Shaping a Minibinder Against a Bacterial Pyridoxamine 5'-Phosphate Oxidase Domain

The target is a bacterial protein containing a pyridoxamine 5'-phosphate oxidase N-terminal domain. Its binding site spans several strands, the neighboring loops and parts of the helices, mixing hydrophobic side chains with charged ones.

Target sequence: MEFEEVRPHFETNHRGVITTFQANGAGHSSIVVCGAYQGNAAFVIVRGSSAKTRNLRRDPRCTVMSVSENWRTCAIVEGQATLMDYHNTDAEKMRVELREVFRACGDKDHPDWEEYDQAMVKQDAVIVLVKPDRVYGKLQ

The starting binder, a 64-residue helical miniprotein: MDEEEFAKLSEREKRRVLREMVEEAVEDDGDFYEVVYWRIASVAKKDKGLYREFSARLRKLFSQ

Folding the sequences together gives this model.
């Protein structure tokens, strides 16, 4: 199964779970608001100090599952995370990309884009792009 | 609750719902922060004042 086969599911189903690896090797799962962006499963970590950020910086391997509200379908991307943040990416690029990823995660509008930009800087936000290595799911 | 359901609430009820969302975010490692942030932004999409007030309350809970 290729990413393009599951991309529509990520574009319309934004309830997600990310599984990352802890330092001791154990899996860690958390809820994310996810989407599809530039051929990747994508989400924003709006508070960069979170556990999933630390896990991904240590080990970029992860799995993202998008699940439908009625529990009848799901799409899973297993792959490698690329992290964009204010320390490795130009601030203007971060501003643009953070808005684009927010839109890709299900909402074309934000109540206050200017406040969003400022809050993301203050909270050291991180963009996560998961490059697919393996894709599977139940689409029907 | 979606944006349309939220929009039908009175101002008092809107503030109660947003307060409860912020209170639900209490956690040790911040895993619920993202979901609560998105819920606030989603339901208050057309109310900049409420979004700003309650997203700020959320951030304050997690700052030292």
């Amino acid at each position: 199964m290729e990413f393009e086969e599951v991309r529509p599911h990520f574009e319309t189903n934004h309830r997600g779970v990310i599984t990352t690896f802890q330092a001791n090797g154990a899996g860690h799962s958390s809820i994310v608001v996810c989407g599809a962006y530039q051929g990747n499963a994508a989400f924003v970590i709006v508070r960069g100090s979170s556990a999933k950020t630390r896990n991904l910086r240590r080990d970029p391997r992860c799995t993202v599952m998008s699940v439908s509200e009625n529990w009848r379908t799901c799409a899973i991307v297993e792959g490698q995370a690329t992290l964009m943040d204010y320390h490795n990416t130009d601030a203007e690029k971060m501003r643009v990309e953070l808005r684009e990823v927010f839109r890709a995660c299900g909402d074309k509008d934000h109540p206050d884009w200017e406040e969003y930009d400022q809050a993301m800087v203050k909270q050291d936000a991180v963009i996560v792009l998961v490059k697919p290595d393996r894709v599977y799911g139940k689409l029907q | 609750m979606d944006e349309e359901e939220f929009a039908k609430l009175s101002e008092r009820e809107k503030r109660r719902v947003l307060r409860e969302m912020v209170e639900e975010a209490v956690e040790d490692d911040g895993d619920f922060y993202e979901v609560v942030y998105w819920r606030i932004a989603s339901v208050a999409k057309k109310d900049k004042g409420l979004y700003r007030e309650f997203s700020a309350r959320l951030r304050k809970l997690f700052s030292q």

The binder's third helix lies against the target's strands, and its fourth runs along the target's stretch from H110 to Q123. All structures and binding changes here are a computational model's predictions, not observations. Each round mutates the incumbent, the best design so far, and is compared with it.

Round 1 makes W38F, which is predicted to stabilize the complex. The tryptophan, on the third helix, packs against the target's V33 and F102. Phenylalanine keeps both and adds the target's V46, while the binder's A41 comes against F102. The smaller ring probably fits this hydrophobic patch more closely. The variant becomes the incumbent.

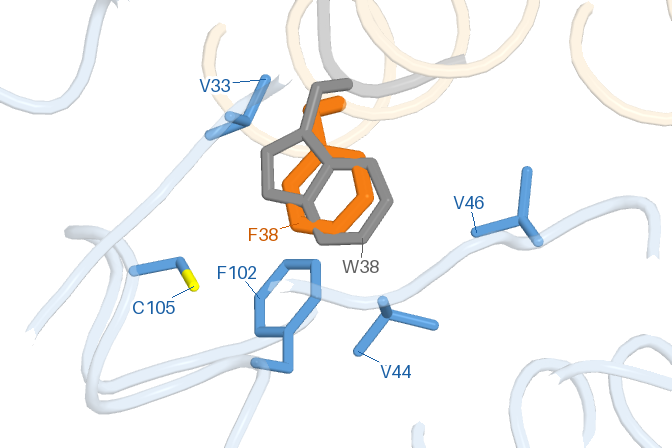
W38F with target V33, V44, V46 and F102, showing the old side chain in gray, the new in orange and the target's residues in blue. Throughout, dashed lines are the polar contacts of just the one model drawn; a bond that most other predictions lack is treated as absent in the text.

Round 2 tries S55L and brings a large predicted loss. The serine, on the fourth helix, only grazes the target's E115, and with leucine the binder cannot be placed reliably. A bulky nonpolar group may crowd this spot beside a carboxylate. The incumbent stands.

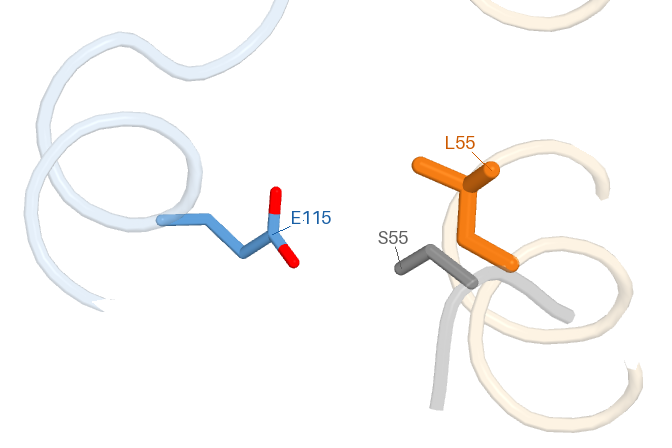
S55L beside target E115.

In round 3, E34D leaves predicted binding essentially unchanged. This third-helix glutamate packs on the target's I45 and V46, hydrogen bonds to the backbone of V46 and R47, and forms a salt bridge with the target's K52. Aspartate does all of this despite its shorter reach, which may explain the tie. It is not adopted.

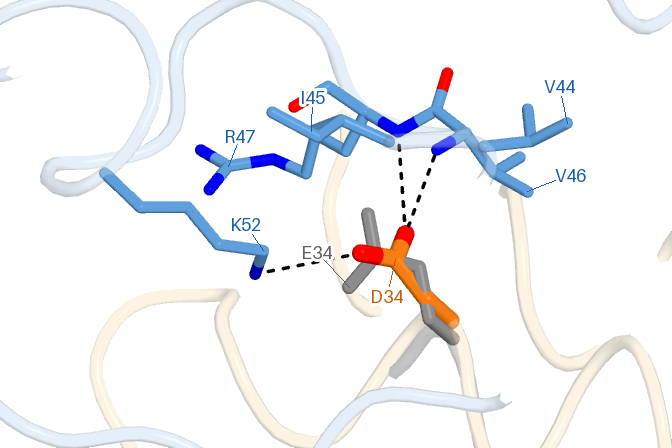
E34D with target I45, V46, R47 and K52.

Round 4 pairs E34D with K45A, again with no predicted gain or loss. The aspartate behaves as before. The binder's K45, in the loop between the third and fourth helices, gives up its salt bridge with the target's D107 and its packing on D109. A new bridge from the binder's E3 to the target's K108 may compensate. Neither mutation is kept.

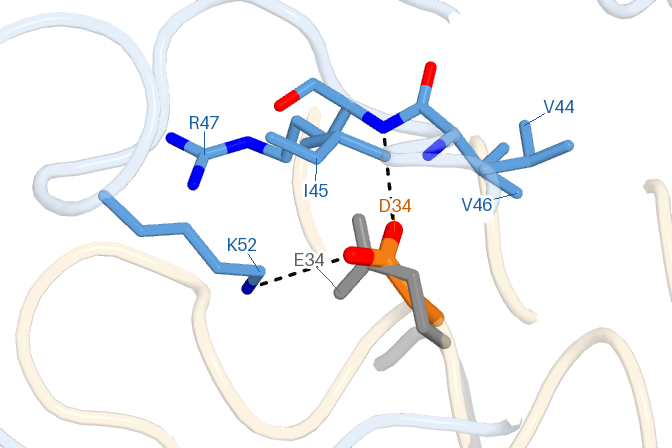
E34D, one of the round's mutations, with target V46, R47 and K52.

Round 5 combines F32A and Y51R, a pair predicted to destabilize the complex. In the incumbent, F32 rests on the target's I31, while Y51, on the fourth helix, hydrogen bonds to the target's H110 and E115 and also packs on P111 and D112. The variant has no dependable pose, and this round alone cannot apportion the loss. It is discarded.

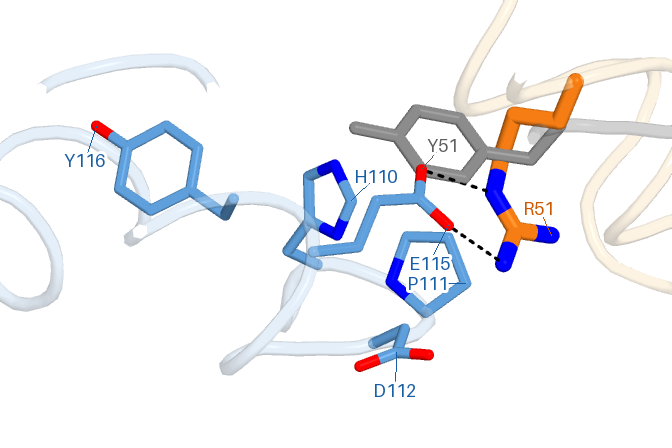
Y51R with target H110, P111, D112 and E115.

Round 6 tests Y51R alone, and the result is also a predicted loss. Again the binding geometry is uncertain. In this background, arginine apparently cannot replace the tyrosine's ring packing and hydrogen bonds, which could account for the previous round too. The tyrosine stays.

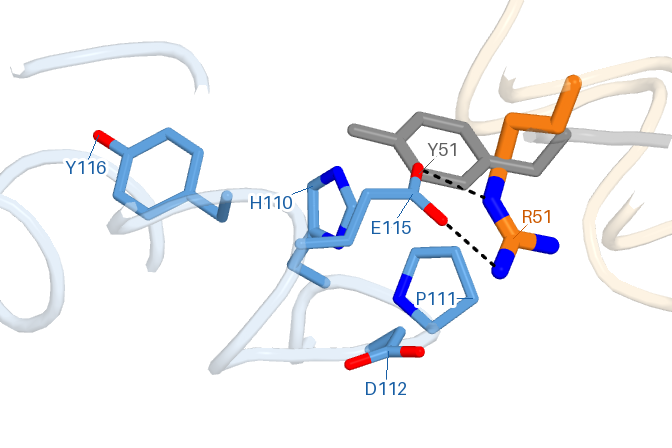
Y51R near the target's H110 to D112 loop and E115.

In round 7, A41V together with Y51R is predicted to destabilize the complex. The valine, on the third helix, keeps the target's P111 and trades F102 for H110. The arginine packs on P111 and forms a salt bridge with the target's E115, but lacks the tyrosine's hold on H110 and D112. The binder's K45 also loses its bridge to the target's D107. The new contacts seem not to repay the old, and the pair is dropped.

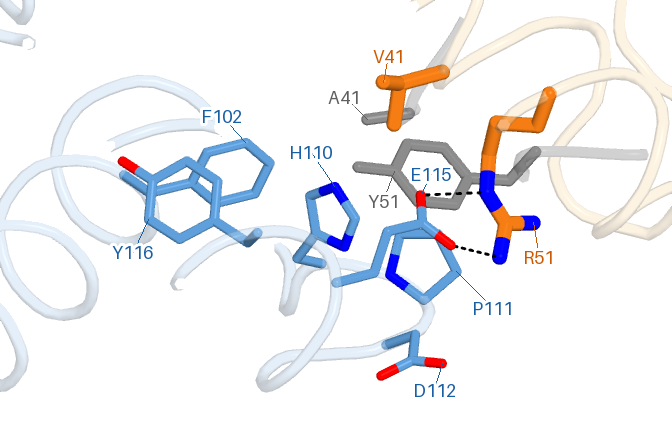
Y51R and A41V with target F102, H110, P111 and E115.

F32A on its own, in round 8, has a neutral predicted effect. Alanine still touches the target's I31, and the binder's V35 gains packing on the target's V32 and V33. The aromatic ring thus appears dispensable, though removing it earns no place in the incumbent.

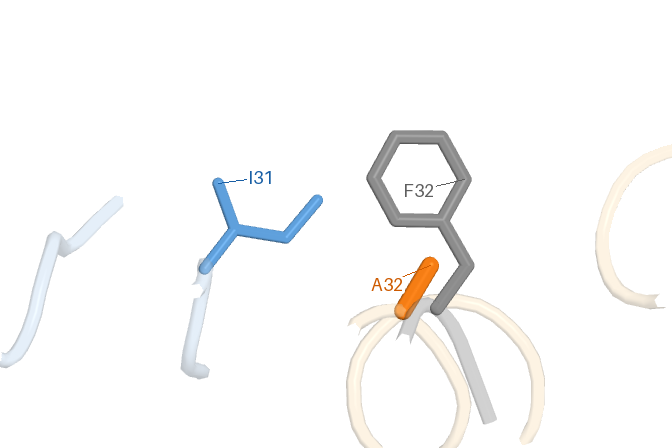
F32A beside target I31.

Round 9 introduces Y33A and K48R, and predicted stability holds level. Truncating the binder's Y33 removes packing on the target's V46 and R47 and a hydrogen bond to Q123. On the fourth helix, R48 adds a salt bridge with the target's D112, where lysine only packed. The effects may cancel, or both may be small. Neither mutation is retained.

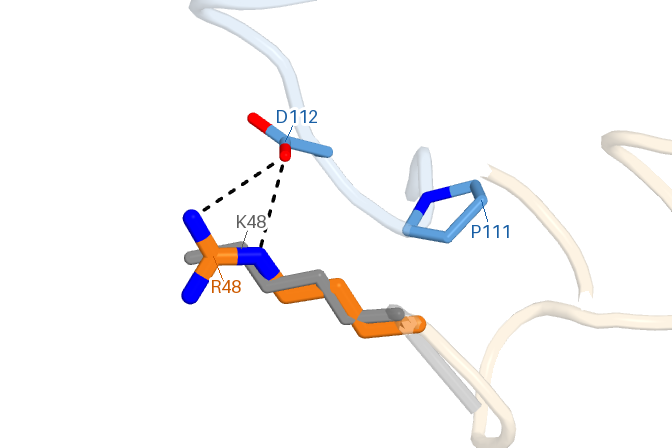
K48R with target P111 and D112.

Round 10 isolates K45A, with no clear predicted change. The contacts with the target's D107 and D109 vanish, the alanine just brushes P111, and the binder's E3 again pairs with the target's K108. The lysine's salt bridge seems expendable, as ion pairs exposed to water often are. The incumbent is unchanged.

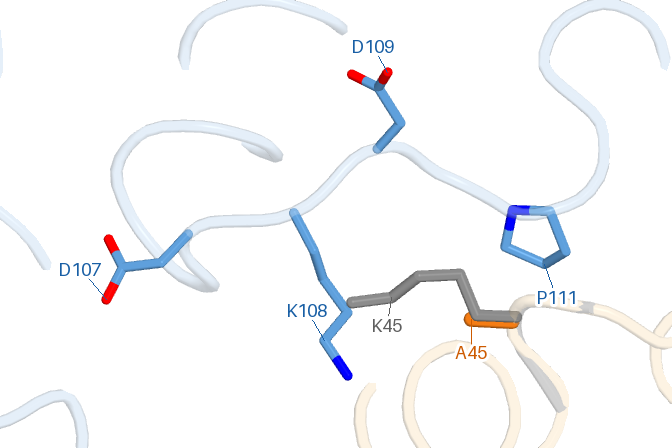
K45A with target D107, K108, D109 and P111.

Round 11 applies E27W, E34L and Y37F, which are predicted to destabilize the complex severely. The binder's E27, in a loop, has no lasting target contact. Leucine at 34 removes the carboxylate, and phenylalanine at 37 removes the hydroxyl that bonds to the target's H110. Lost polar anchoring is a plausible cause, but no trustworthy pose emerges and the mutations cannot be separated here. All are rejected.

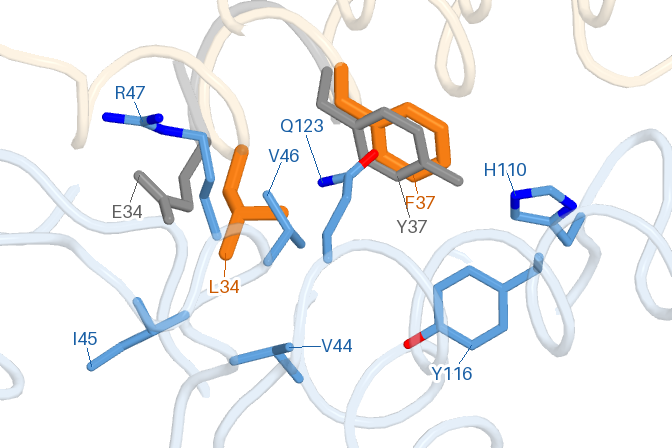
E34L and Y37F laid onto the earlier design's pose, with target V46, R47, H110 and Y116.

Round 12, with E34D, Y37E and S55L, gives a large predicted loss. The variant cannot be positioned with confidence. Y37E puts a charge where a ring packed on the target's V46, Y116 and M120, which looks unfavorable. Yet S55L alone already causes a loss of this order, so the cost of Y37E remains unknown. The variant is set aside.

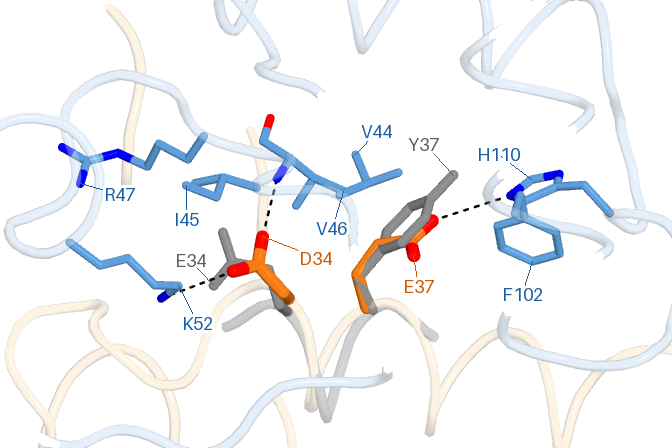
E34D and Y37E with target V46, R47, K52 and H110.

In round 13, E34L by itself is predicted to destabilize the complex sharply. No reliable pose remains. Leucine can neither accept hydrogen bonds from the target's V46 and R47 backbone nor pair with its K52. Since aspartate is tolerated, the carboxylate is probably what matters, and its removal is enough to explain round 11. The glutamate stays.

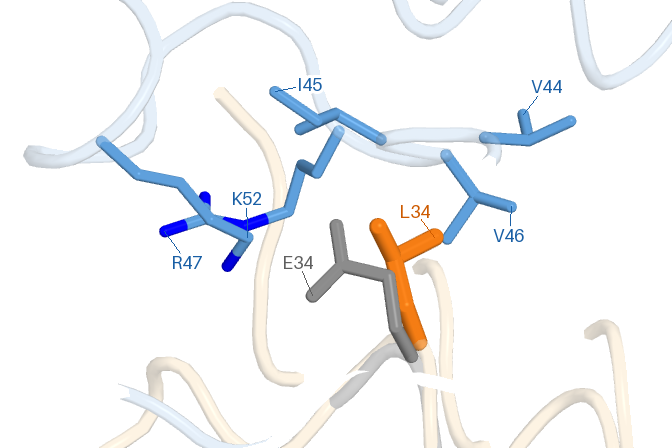
E34L laid onto the earlier design's pose, with target I45, V46, R47 and K52.

Round 14 joins K45A, G49E and Y51R for a predicted gain. A45 packs on the target's P111, and R51 packs on P111 and forms a salt bridge with the target's E115. The binder's E49 makes no steady contact, and its Y37 loses the target's H110 and Y116. These contacts do not explain why a set containing Y51R now helps. Replacing glycine may steady the fourth helix, but G49E is never tested alone. All three mutations pass into the new incumbent.

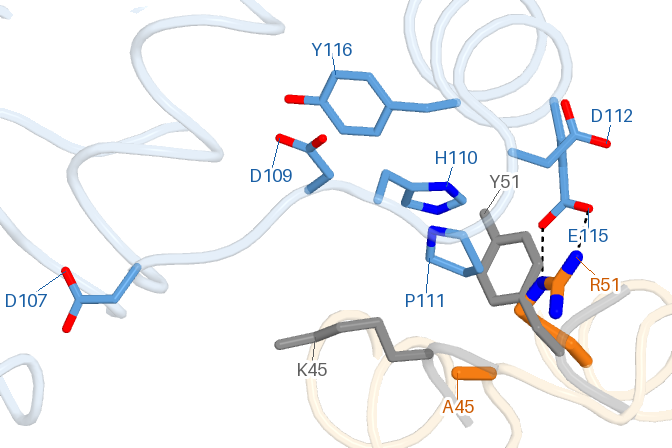
Y51R and K45A with target D107, D109, P111 and E115.

Round 15 returns to E34D, which this time is predicted to stabilize the complex. Aspartate preserves the glutamate's packing, backbone hydrogen bonds and salt bridge, and the binder's Y37 gains packing on the target's A119. The shorter side chain may seat the helix better in this background, though the contacts say little about why it was neutral earlier. E34D is carried forward.

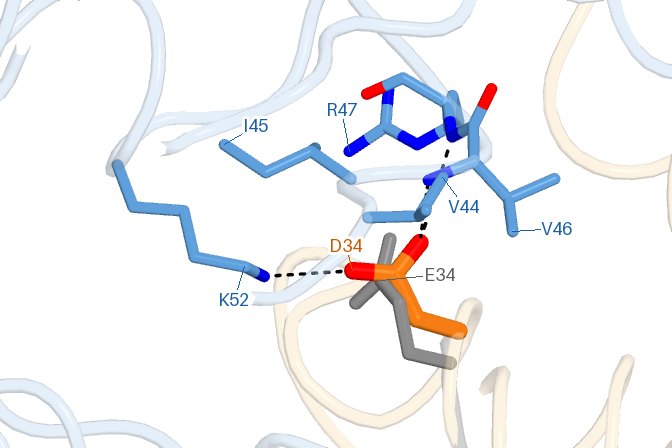
E34D with target V44, I45, V46, R47 and K52.

Round 16 makes A41V and R59A, and the predicted gain is large. Valine packs against the target's H110 and P111, which alanine now hardly reaches. On the fourth helix, R59 sits close to the target's K122, and alanine removes this pairing of like charges while still touching the lysine. The binder's D28 and D31 also gain hydrogen bonds, to the target's H28 and to its S30 and K52 respectively, although the binder's Y33 loses its bond to the target's Q123. Better filling and less repulsion may both contribute, but neither mutation is isolated. Both are kept.

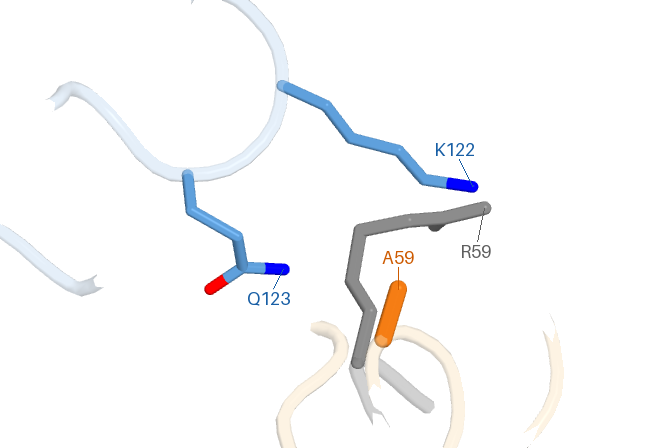
R59A with target K122 and Q123.

This variant is the best overall. It carries E34D, W38F, A41V, K45A, G49E, Y51R and R59A, has a confidently modelled interface, and is predicted to bind far better than the starting design.

Final sequence: MDEEEFAKLSEREKRRVLREMVEEAVEDDGDFYDVVYFRIVSVAAKDKELRREFSARLAKLFSQ

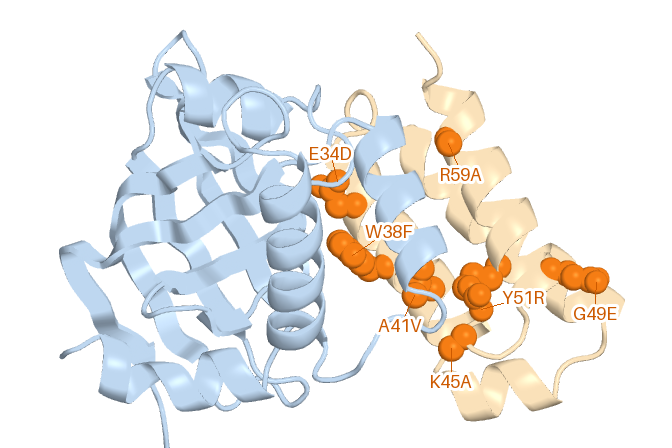
The final complex, with the target in pale blue, the binder in pale orange and the side chains that differ from the start as orange spheres.

The predictions favor an interface built on the binder's third helix. Position 34 wants a carboxylate, ultimately aspartate, facing the target's V46 and R47 backbone and its K52. Position 38 prefers phenylalanine to tryptophan against the target's V33, V44, V46 and F102. Tyrosine at 37 bonds to the target's H110 and packs on A119 and M120, though its individual worth is untested. The ring at binder position 32 and the lysine at 45 appear optional.

Other preferences hold only in combination. The predictions favor valine at 41, against the target's H110 and P111, together with a small neutral residue at 59, beside its K122. Arginine at 51, paired with the target's E115, is favored in the company of A45 and E49, and otherwise tyrosine is safer. The clearest things to avoid are leucine in place of the acid at 34 and leucine in place of the small polar serine at 55.